# Mutating an antibody Fv against a bacterial blue copper domain protein

The target was a blue (type 1) copper domain-containing protein from bacteria.

Target sequence: MKKIALVLILVIGLVTTSNAQDDVMKKTPNVISLEQTKGEFTQKQITVSEGTYVFEIFNNGVGHDVGFVLVQKGKDISKPENHIKAAYVTKAVATGKKQSSKATVLSKGEYVYFCPLNPTSTDNTLVVK

Starting Fv: VH: EVQLVQSGAEVKKPGESLKISCKGSGYSSTILIIGWVRQMPGKGLEWMGIIEPYLSLIRYSPSFQGQVTISADKSITTAYLQWSSLKASDTAMYYCARYDVPRSFVMDHWGQGTLVTVSS VL: DIVMTQTPLSSPVTLGQPASISCRSSQSPLHKKKRVYFYWLQQRPGQPPRLLIYEESNRASGVPDRFSGSGAGTDFTLKISRVEAEDVGVYYCMQKDDSQLTFGGGTKVEIK

Predicted starting complex, target first:
């Protein structure tokens, strides 16, 4: 009786713990996908949870190479020292192509994003809860 | 307080190569986007192209595509304008300017200019 | 390609009198987010260009309030309410679209 109760408790505990951690850590890609067309990001505001993300930028017909700049809201966006460098794409994004950033840790707060060449405006917002 | 300092005047012969520079100076090194503008003697302003230095994102005016090379160093402090073979018609003043992205890509700071004279 | 036509080519002005410079664009500078990618530059004799007006009507830092910009659609105007000797030079309109910058041909302001 005592051994049967311990086996049931252990089985339930192991199954619950393994599934939750595996699903969160291995199967959920943390990708923020953004699209540029001429003169804009098609996503003007995005909300995500705190965590680590890769930015994927799609150049949908802009007609020249584009990039991606992420800055905490309230910082001077013209200063490269304020740019979240991990969020830069690793290669210029040619028309019709996608490129990704490195893994970027996002803390709670608000961020703005823009392209340095495509006139996407500078008030596109990423909200991290 | 940001200033753009261009390389000095050049006197060249047709067929020679040339590379001129535009460097941010002062206590700020924040050169995000640099454009190049030609002014031929007695003429107006002509946009040549633009570079974002970090990724070398480059856009040329159609009139200058294949005629010049725009580049930058990896430290993002200096942009360059370059000819592989100068022509007499390249005689002009060349300006660099910084774009201010928050103010709709306005050219808010201009270099002093580099006079290039190409004559036999 | 965008074509920008400035008038007049030359504007001789008596000191203290107003000047008005027009620029017509073949394409509206109005961006989707209601930002107007239209600008005015001043080039004094022997000097590089300097920014006067951005986004149609905003004065750049250090530009006197005697300079004003306005516009509607494809028609834009720079006004100098009282021309001073230091205002002599060539004034350029400029427009950005998604791909390039385009300058007007320039208007020379001079004292008569």
């Amino acid at each position: 009786m005592k051994k049967i109760a311990l086996v049931l408790i252990l089985v339930i505990g192991l199954v619950t713990t393994s599934n939750a951690q595996d699903d969160v850590m291995k199967k959920t890609p943390n990708v923020i996908s953004l699209e540029q067309t001429k003169g804009e990001f098609t996503q003007k505001q995005i909300t995500v949870s705190e965590g680590t993300y890769v930015f994927e930028i799609f150049n949908n017909g802009v007609g020249h190479d584009v990039g991606f700049v992420l800055v905490q809201k309230g910082k001077d966006i013209s200063k490269p020292e304020n740019h979240i460098k991990a969020a830069y794409v690793t290669k210029a994004v040619a028309t019709g192509k996608k490129q990704s950033s490195k893994a970027t840790v996002l803390s709670k707060g608000e961020y703005v994003y823009f392209c340095p060449l495509n006139p996407t405006s500078t008030d596109n917002t990423l909200v991290v809860k | 307080e940001v200033q753009l300092v261009q390389s000095g005047a050049e006197v060249k012969k047709p067929g020679e190569s040339l590379k001129i520079s535009c460097k941010g100076s002062g206590y700020s090194s924040t050169i995000l986007i640099i454009g190049w503008v030609r002014q031929m003697p007695g003429k107006g302003l002509e946009w040549m192209g633009i570079i974002e230095p970090y990724l070398s994102l480059i856009r040329y005016s159609p009139s200058f595509q294949g005629q010049v090379t725009i580049s930058a160093d990896k430290s993002i402090t200096t942009a360059y304008l370059q000819w592989s073979s100068l022509k007499a018609s390249d005689t002009a003043m060349y300006y660099c300017a910084r774009y201010d992205v928050p103010r709709s890509f306005v050219m808010d700071h201009w270099g002093q200019g580099t006079l290039v004279t190409v004559s036999s | 390609d965008i074509v920008m036509t400035q008038t007049p080519l030359s504007s001789p002005v008596t000191l203290g009198q107003p000047a008005s410079i027009s620029c017509r664009s073949s394409q509206s500078p109005l961006h989707k987010k209601k930002r107007v990618y239209f600008y005015w530059l001043q080039q004094r004799p022997g000097q590089p260009p300097r920014l006067l007006i951005y986004e149609e009507s905003n004065r750049a830092s250090g530009v006197p309030d005697r300079f004003s910009g306005s516009g509607a659609g494809t028609d834009f105007t720079l006004k100098i309410s009282r021309v001073e000797a230091e205002d002599v030079g060539v004034y350029y309109c400029m427009q950005k679209d998604d791909s390039q910058l385009t300058f007007g041909g320039g208007t020379k302001v001079e004292i008569k």

Every structure and outcome here was predicted, and none was measured. Each chain is numbered sequentially; H: and L: mark the antibody's heavy and light chains, and residues without a prefix belong to the target.

## 1. H:L55P/L:Y37W

This design scored below its parent, the starting Fv. Proline kept the leucine's contact with V89, and tryptophan lay against P119 as tyrosine had. Nearby, L:H31 lost its packing on G39 and its hydrogen bond to the P119 backbone, and L:D98 left K38. These losses may have outweighed the heavy chain's gains, which included a hydrogen bond from H:R59 to H64.

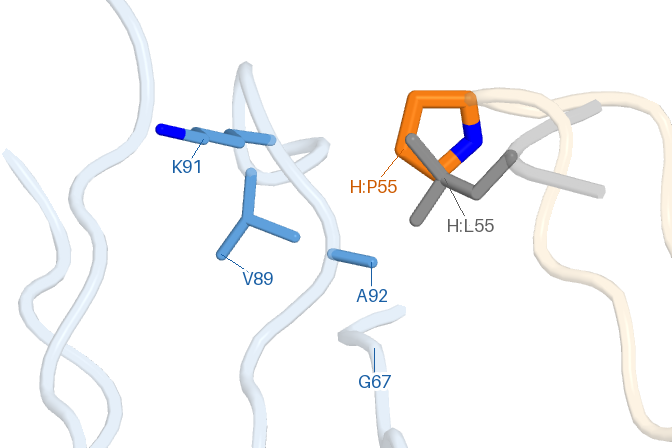
H:L55P is shown with the old side chain in gray, the new one in orange and target residues G67, V89, K91 and A92 in blue. Throughout, dashed lines are the polar contacts of just the one model drawn; the text follows the consensus of the predictions, so the two can differ.

## 2. H:Y54F/L:Y37W

Together, these mutations were expected to hurt. Without its hydroxyl, the ring at H:54 exchanged Y88 for P80. Tryptophan again met P119, and L:H31 lost the same contacts as in design 1. The repetition suggests that the larger ring disturbed its neighbor, although L:Y37W was never tested alone.

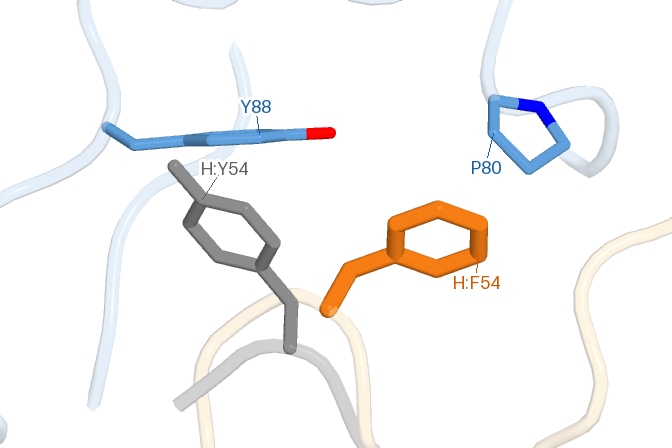
H:Y54F is shown with target residues P80 and Y88.

## 3. H:I33T/L:H31R

The design scored level with the parent and was not kept. Threonine only grazed P116, where isoleucine had packed, and arginine retained none of the histidine's hold on G39 and P119. New contacts, including H:V101 with P116 and L:L30 with P119, may have compensated.

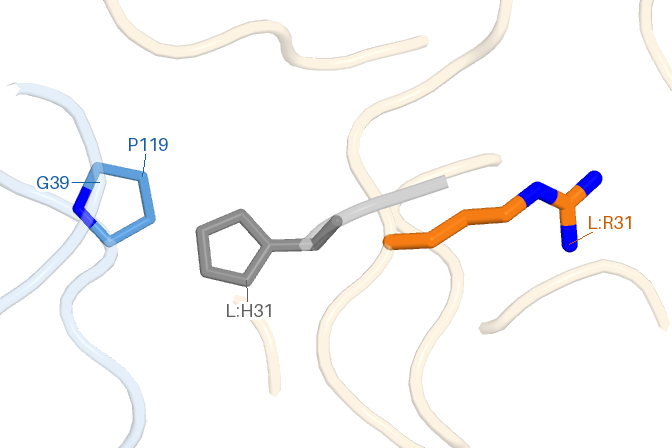
L:H31R is shown with target residues G39 and P119.

## 4. H:L57I/H:F105Y

This variant was expected to be a weaker binder than the parent. Isoleucine kept most of the leucine's contacts but lost P116. Tyrosine gained hydrogen bonds to the backbone of C115, N118 and T120 while giving up L117. A buried hydroxyl must shed its water, so the new bonds may not have repaid that cost and the lost packing.

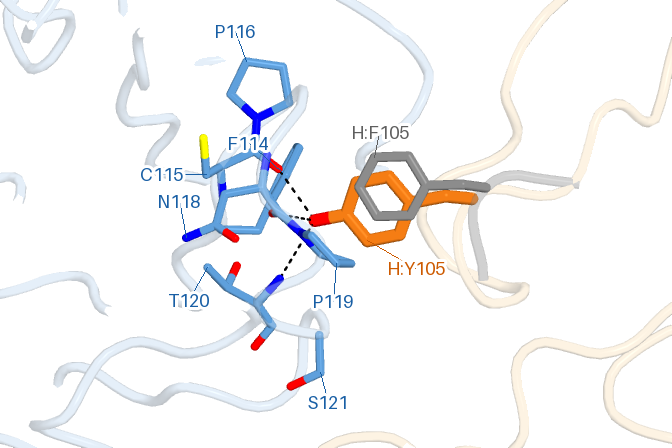
H:F105Y is shown beside the target's F114, C115, P116, N118, P119 and T120.

## 5. H:L55V/H:V101N

The pair scored far below the parent. The original side chains had rested on V89 and F114, but the mutant could not be placed reliably on the target, leaving no new contacts to compare. Shortening one nonpolar side chain and making the other polar plausibly weakened both patches.

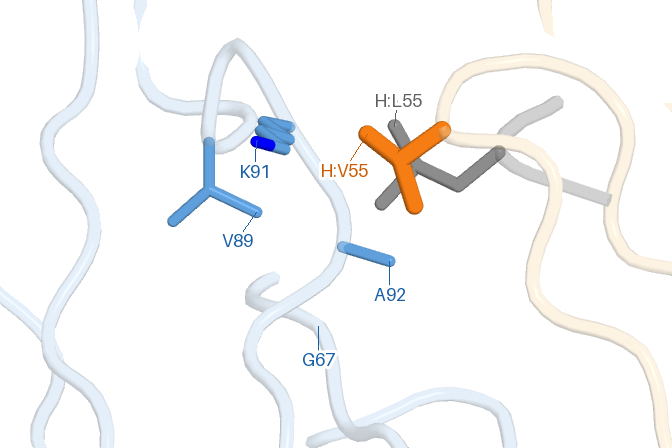
H:L55V is shown with target residues G67, V89, K91 and A92.

## 6. H:L57I/L:R35F

These mutations were expected to hurt. Phenylalanine reached S121, whereas arginine had lacked a stable partner, but isoleucine at H:57 again lost P116. Both designs carrying it fell below the parent, which suggests that leucine, branching farther from the backbone, fitted this surface better.

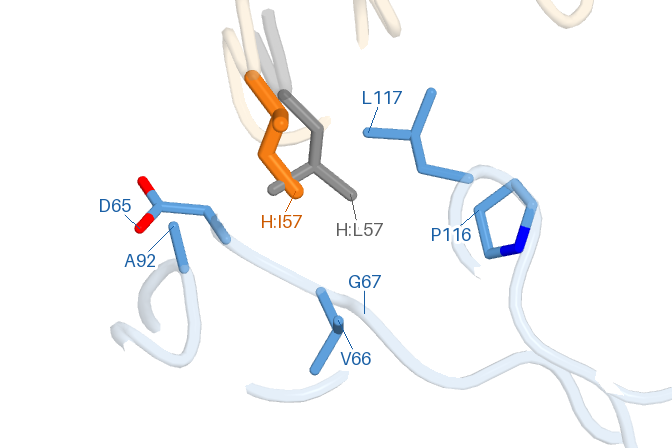
H:L57I is shown among target residues D65, V66, A92, P116 and L117.

## 7. H:Y54W/L:D98P

The combination was expected neither to help nor to hurt, and the parent stayed. Despite its size, tryptophan only brushed Y88, which H:L55 now contacted. Proline preserved the aspartate's packing on K38 and its backbone hydrogen bond to H64, suggesting that the carboxylate at L:98 was dispensable.

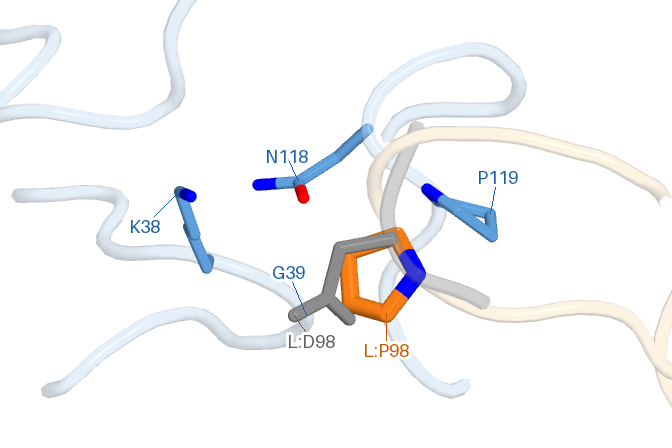
L:D98P is shown with target residues K38, G39, N118 and P119.

## 8. H:T30R/L:D98Q

This design scored about the same as the parent and was set aside. Arginine traded the threonine's packing on P80 for a hydrogen bond to S78. Glutamine added G39 to the K38 contact, but the backbone bond to H64 disappeared. Gains and losses may have cancelled.

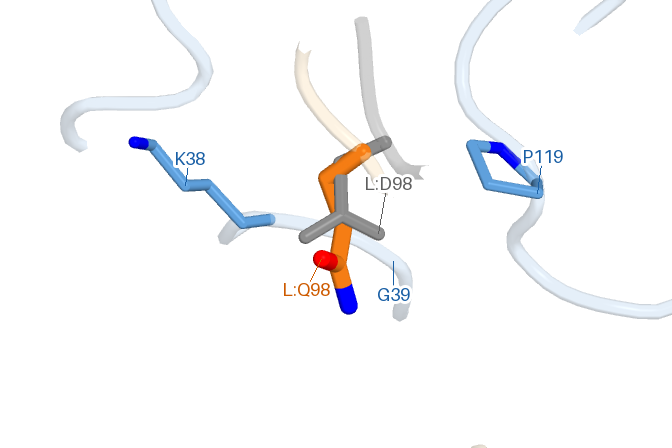
L:D98Q is shown with target residues K38, G39 and P119.

## 9. H:I58K/L:D98H

The design scored above the parent and replaced it. Histidine kept the K38 contact and the backbone bond to H64, and added a hydrogen bond to the V62 backbone. Lysine, like isoleucine before it, hardly reached L117. Elsewhere H:L55 gained Y88, while L:H31 loosened its hold on G39 and P119. The V62 bond is a plausible source of the improvement, but both mutations also made the Fv more positive, and their effects were not separated.

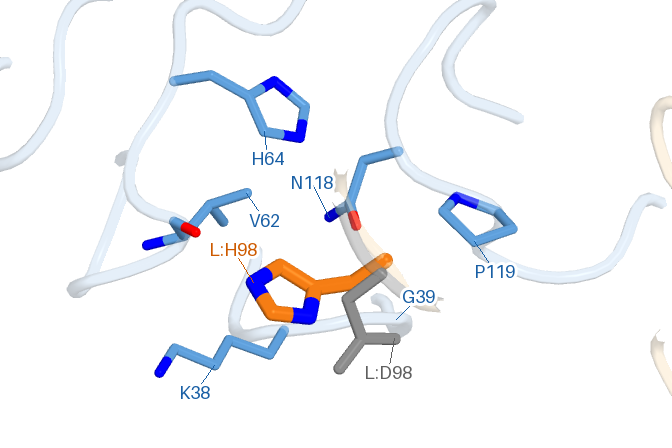
L:D98H is shown with the target's K38, G39, V62 and H64.

## 10. H:L55Q/L:D97L

Expected to be a stronger binder, this design became the parent, retaining the mutations of design 9. Glutamine packed against Y88 as leucine had and also hydrogen-bonded to the backbone of F68 and V89. An amide can both donate and accept hydrogen bonds, which probably suited these backbone groups. At L:97, a glancing contact with P119 gave way to equally faint ones with K38 and G39. The Fv also shifted, gaining contacts with P80 and H83 and losing the salt bridge from L:K33 to D123, so glutamine cannot take sole credit.

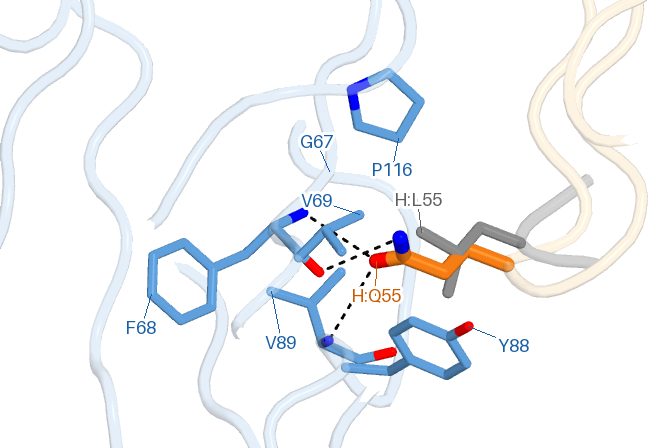
H:L55Q is shown with target residues G67, F68, Y88 and V89.

## 11. H:I33L/H:Q55M

This pair scored below the new parent. Leucine at H:33 kept the contact with P116. Methionine lay against G67, F68, Y88 and P116 but could not replace the amide's hydrogen bonds, and H:R59 lost its bond to H64. Broader packing at H:55 was apparently a poor exchange for polar pairing.

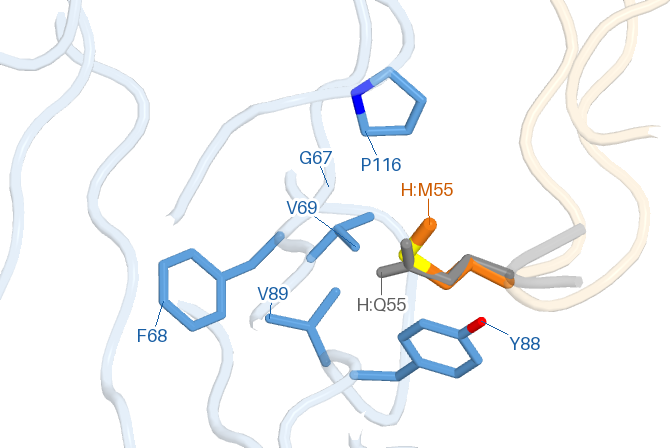
H:Q55M is shown with target residues G67, F68, Y88, V89 and P116.

## 12. H:Q55L/H:P102T

The result was expected to be a much weaker binder than the parent. Leucine touched Y88 and P116, but the bonds to F68 and V89 were gone. Threonine still met I77, while H:T30 and H:L32 lost P80 and H83, respectively. Removing the amide probably contributed, and losing proline's rigidity in CDR-H3 may have deepened the drop.

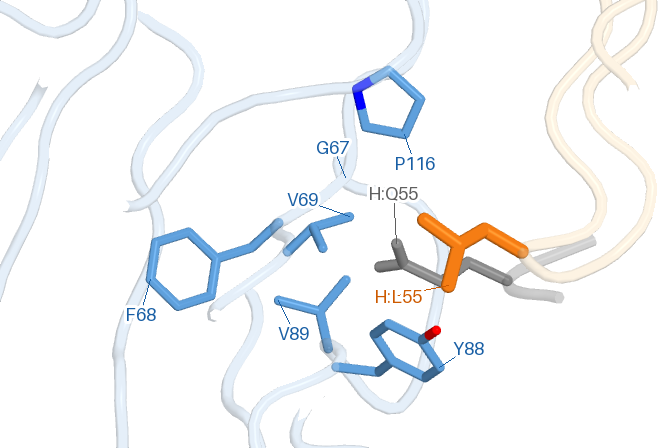
H:Q55L is shown with target residues F68, Y88, V89 and P116.

## 13. H:E52S/H:V101Y

These changes were expected to hurt. Serine stayed on P116. Tyrosine kept the valine's partner F114, extended to C115, P116 and T122, and hydrogen-bonded to the C115 backbone. The Fv moved, however, and lost hydrogen bonds from H:R59 to H64 and from L:Y37 to the P119 backbone. Accommodating the large ring may have cost more elsewhere than it gained locally.

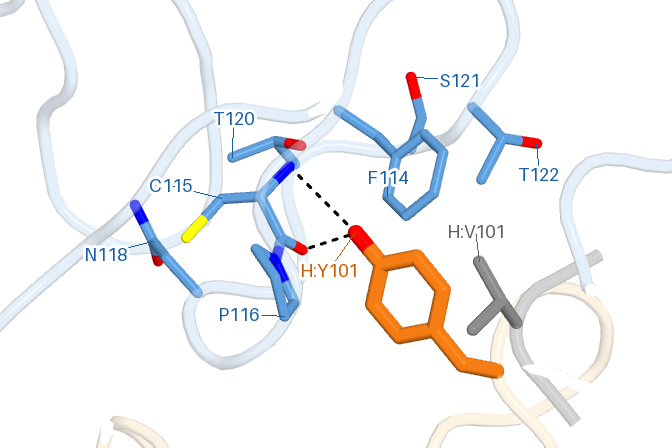
H:V101Y is shown with target residues F114, C115, P116 and T122.

## 14. H:T30E/H:I33L

The two mutations were expected to help and were kept. Glutamate still packed on P80, and leucine on P116. H:Q55 gained packing on V89, while L:H31 lost contacts with K38 and E40. The contacts do not readily explain the improvement, especially as glutamate sat near the like charge of E81. Because H:I33L also appeared in design 11, this result points toward methionine as the likelier liability there.

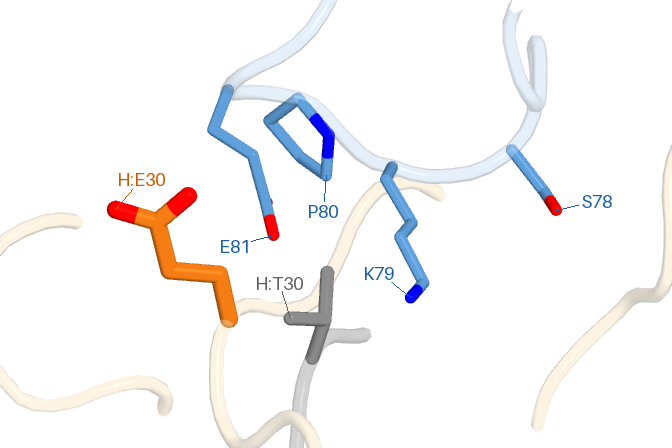
H:T30E is shown with target residues S78, K79, P80 and E81.

## The resulting Fv

Design 14 was the best overall and scored far above the start, with a confidently predicted interface. It carried H:T30E/H:I33L/H:L55Q/H:I58K/L:D97L/L:D98H.

Final Fv: VH: EVQLVQSGAEVKKPGESLKISCKGSGYSSEILLIGWVRQMPGKGLEWMGIIEPYQSLKRYSPSFQGQVTISADKSITTAYLQWSSLKASDTAMYYCARYDVPRSFVMDHWGQGTLVTVSS VL: DIVMTQTPLSSPVTLGQPASISCRSSQSPLHKKKRVYFYWLQQRPGQPPRLLIYEESNRASGVPDRFSGSGAGTDFTLKISRVEAEDVGVYYCMQKLHSQLTFGGGTKVEIK

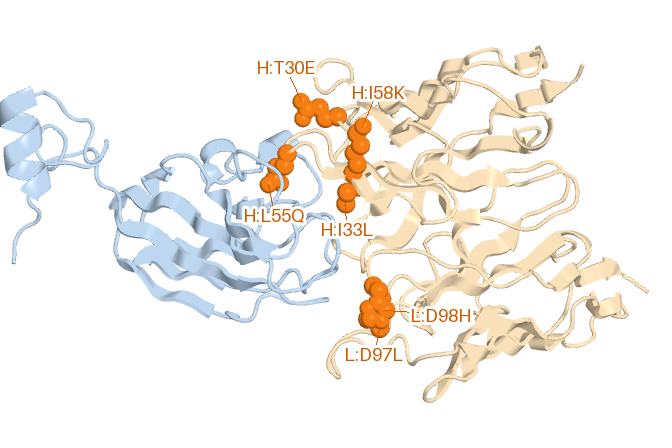
The whole final complex is shown with the target in pale blue, the Fv in pale orange and the side chains that differ from the start as orange spheres.

## What the target wants from a binder

The predictions favored mostly nonpolar cover for the target's F114 to P119 segment: leucine at H:57, an aliphatic residue at H:33, valine at H:101, phenylalanine at H:105 and tyrosine at L:37. Beside this patch they favored glutamine at H:55, whose amide paired with the F68 and V89 backbone, along with H:Y54 against P80, K85 and Y88, and H:P102 against I77.

The rim was more tolerant. H:E30 and H:L32 met P80 and H83, L:H31 and L:K32 met G39 and E40, and H:R59 and L:S99 held H64. Histidine at L:98 arrived in an improved design but was not among the final contacts.

The predictions disfavored designs with a nonpolar replacement for H:Q55, isoleucine at H:57, asparagine or tyrosine at H:101, threonine at H:102, tyrosine at H:105 or tryptophan at L:37. Since mutations came in pairs, each preference remains an inference. Extra bulk or hydrogen bonds often failed to help when existing contacts were lost along the way.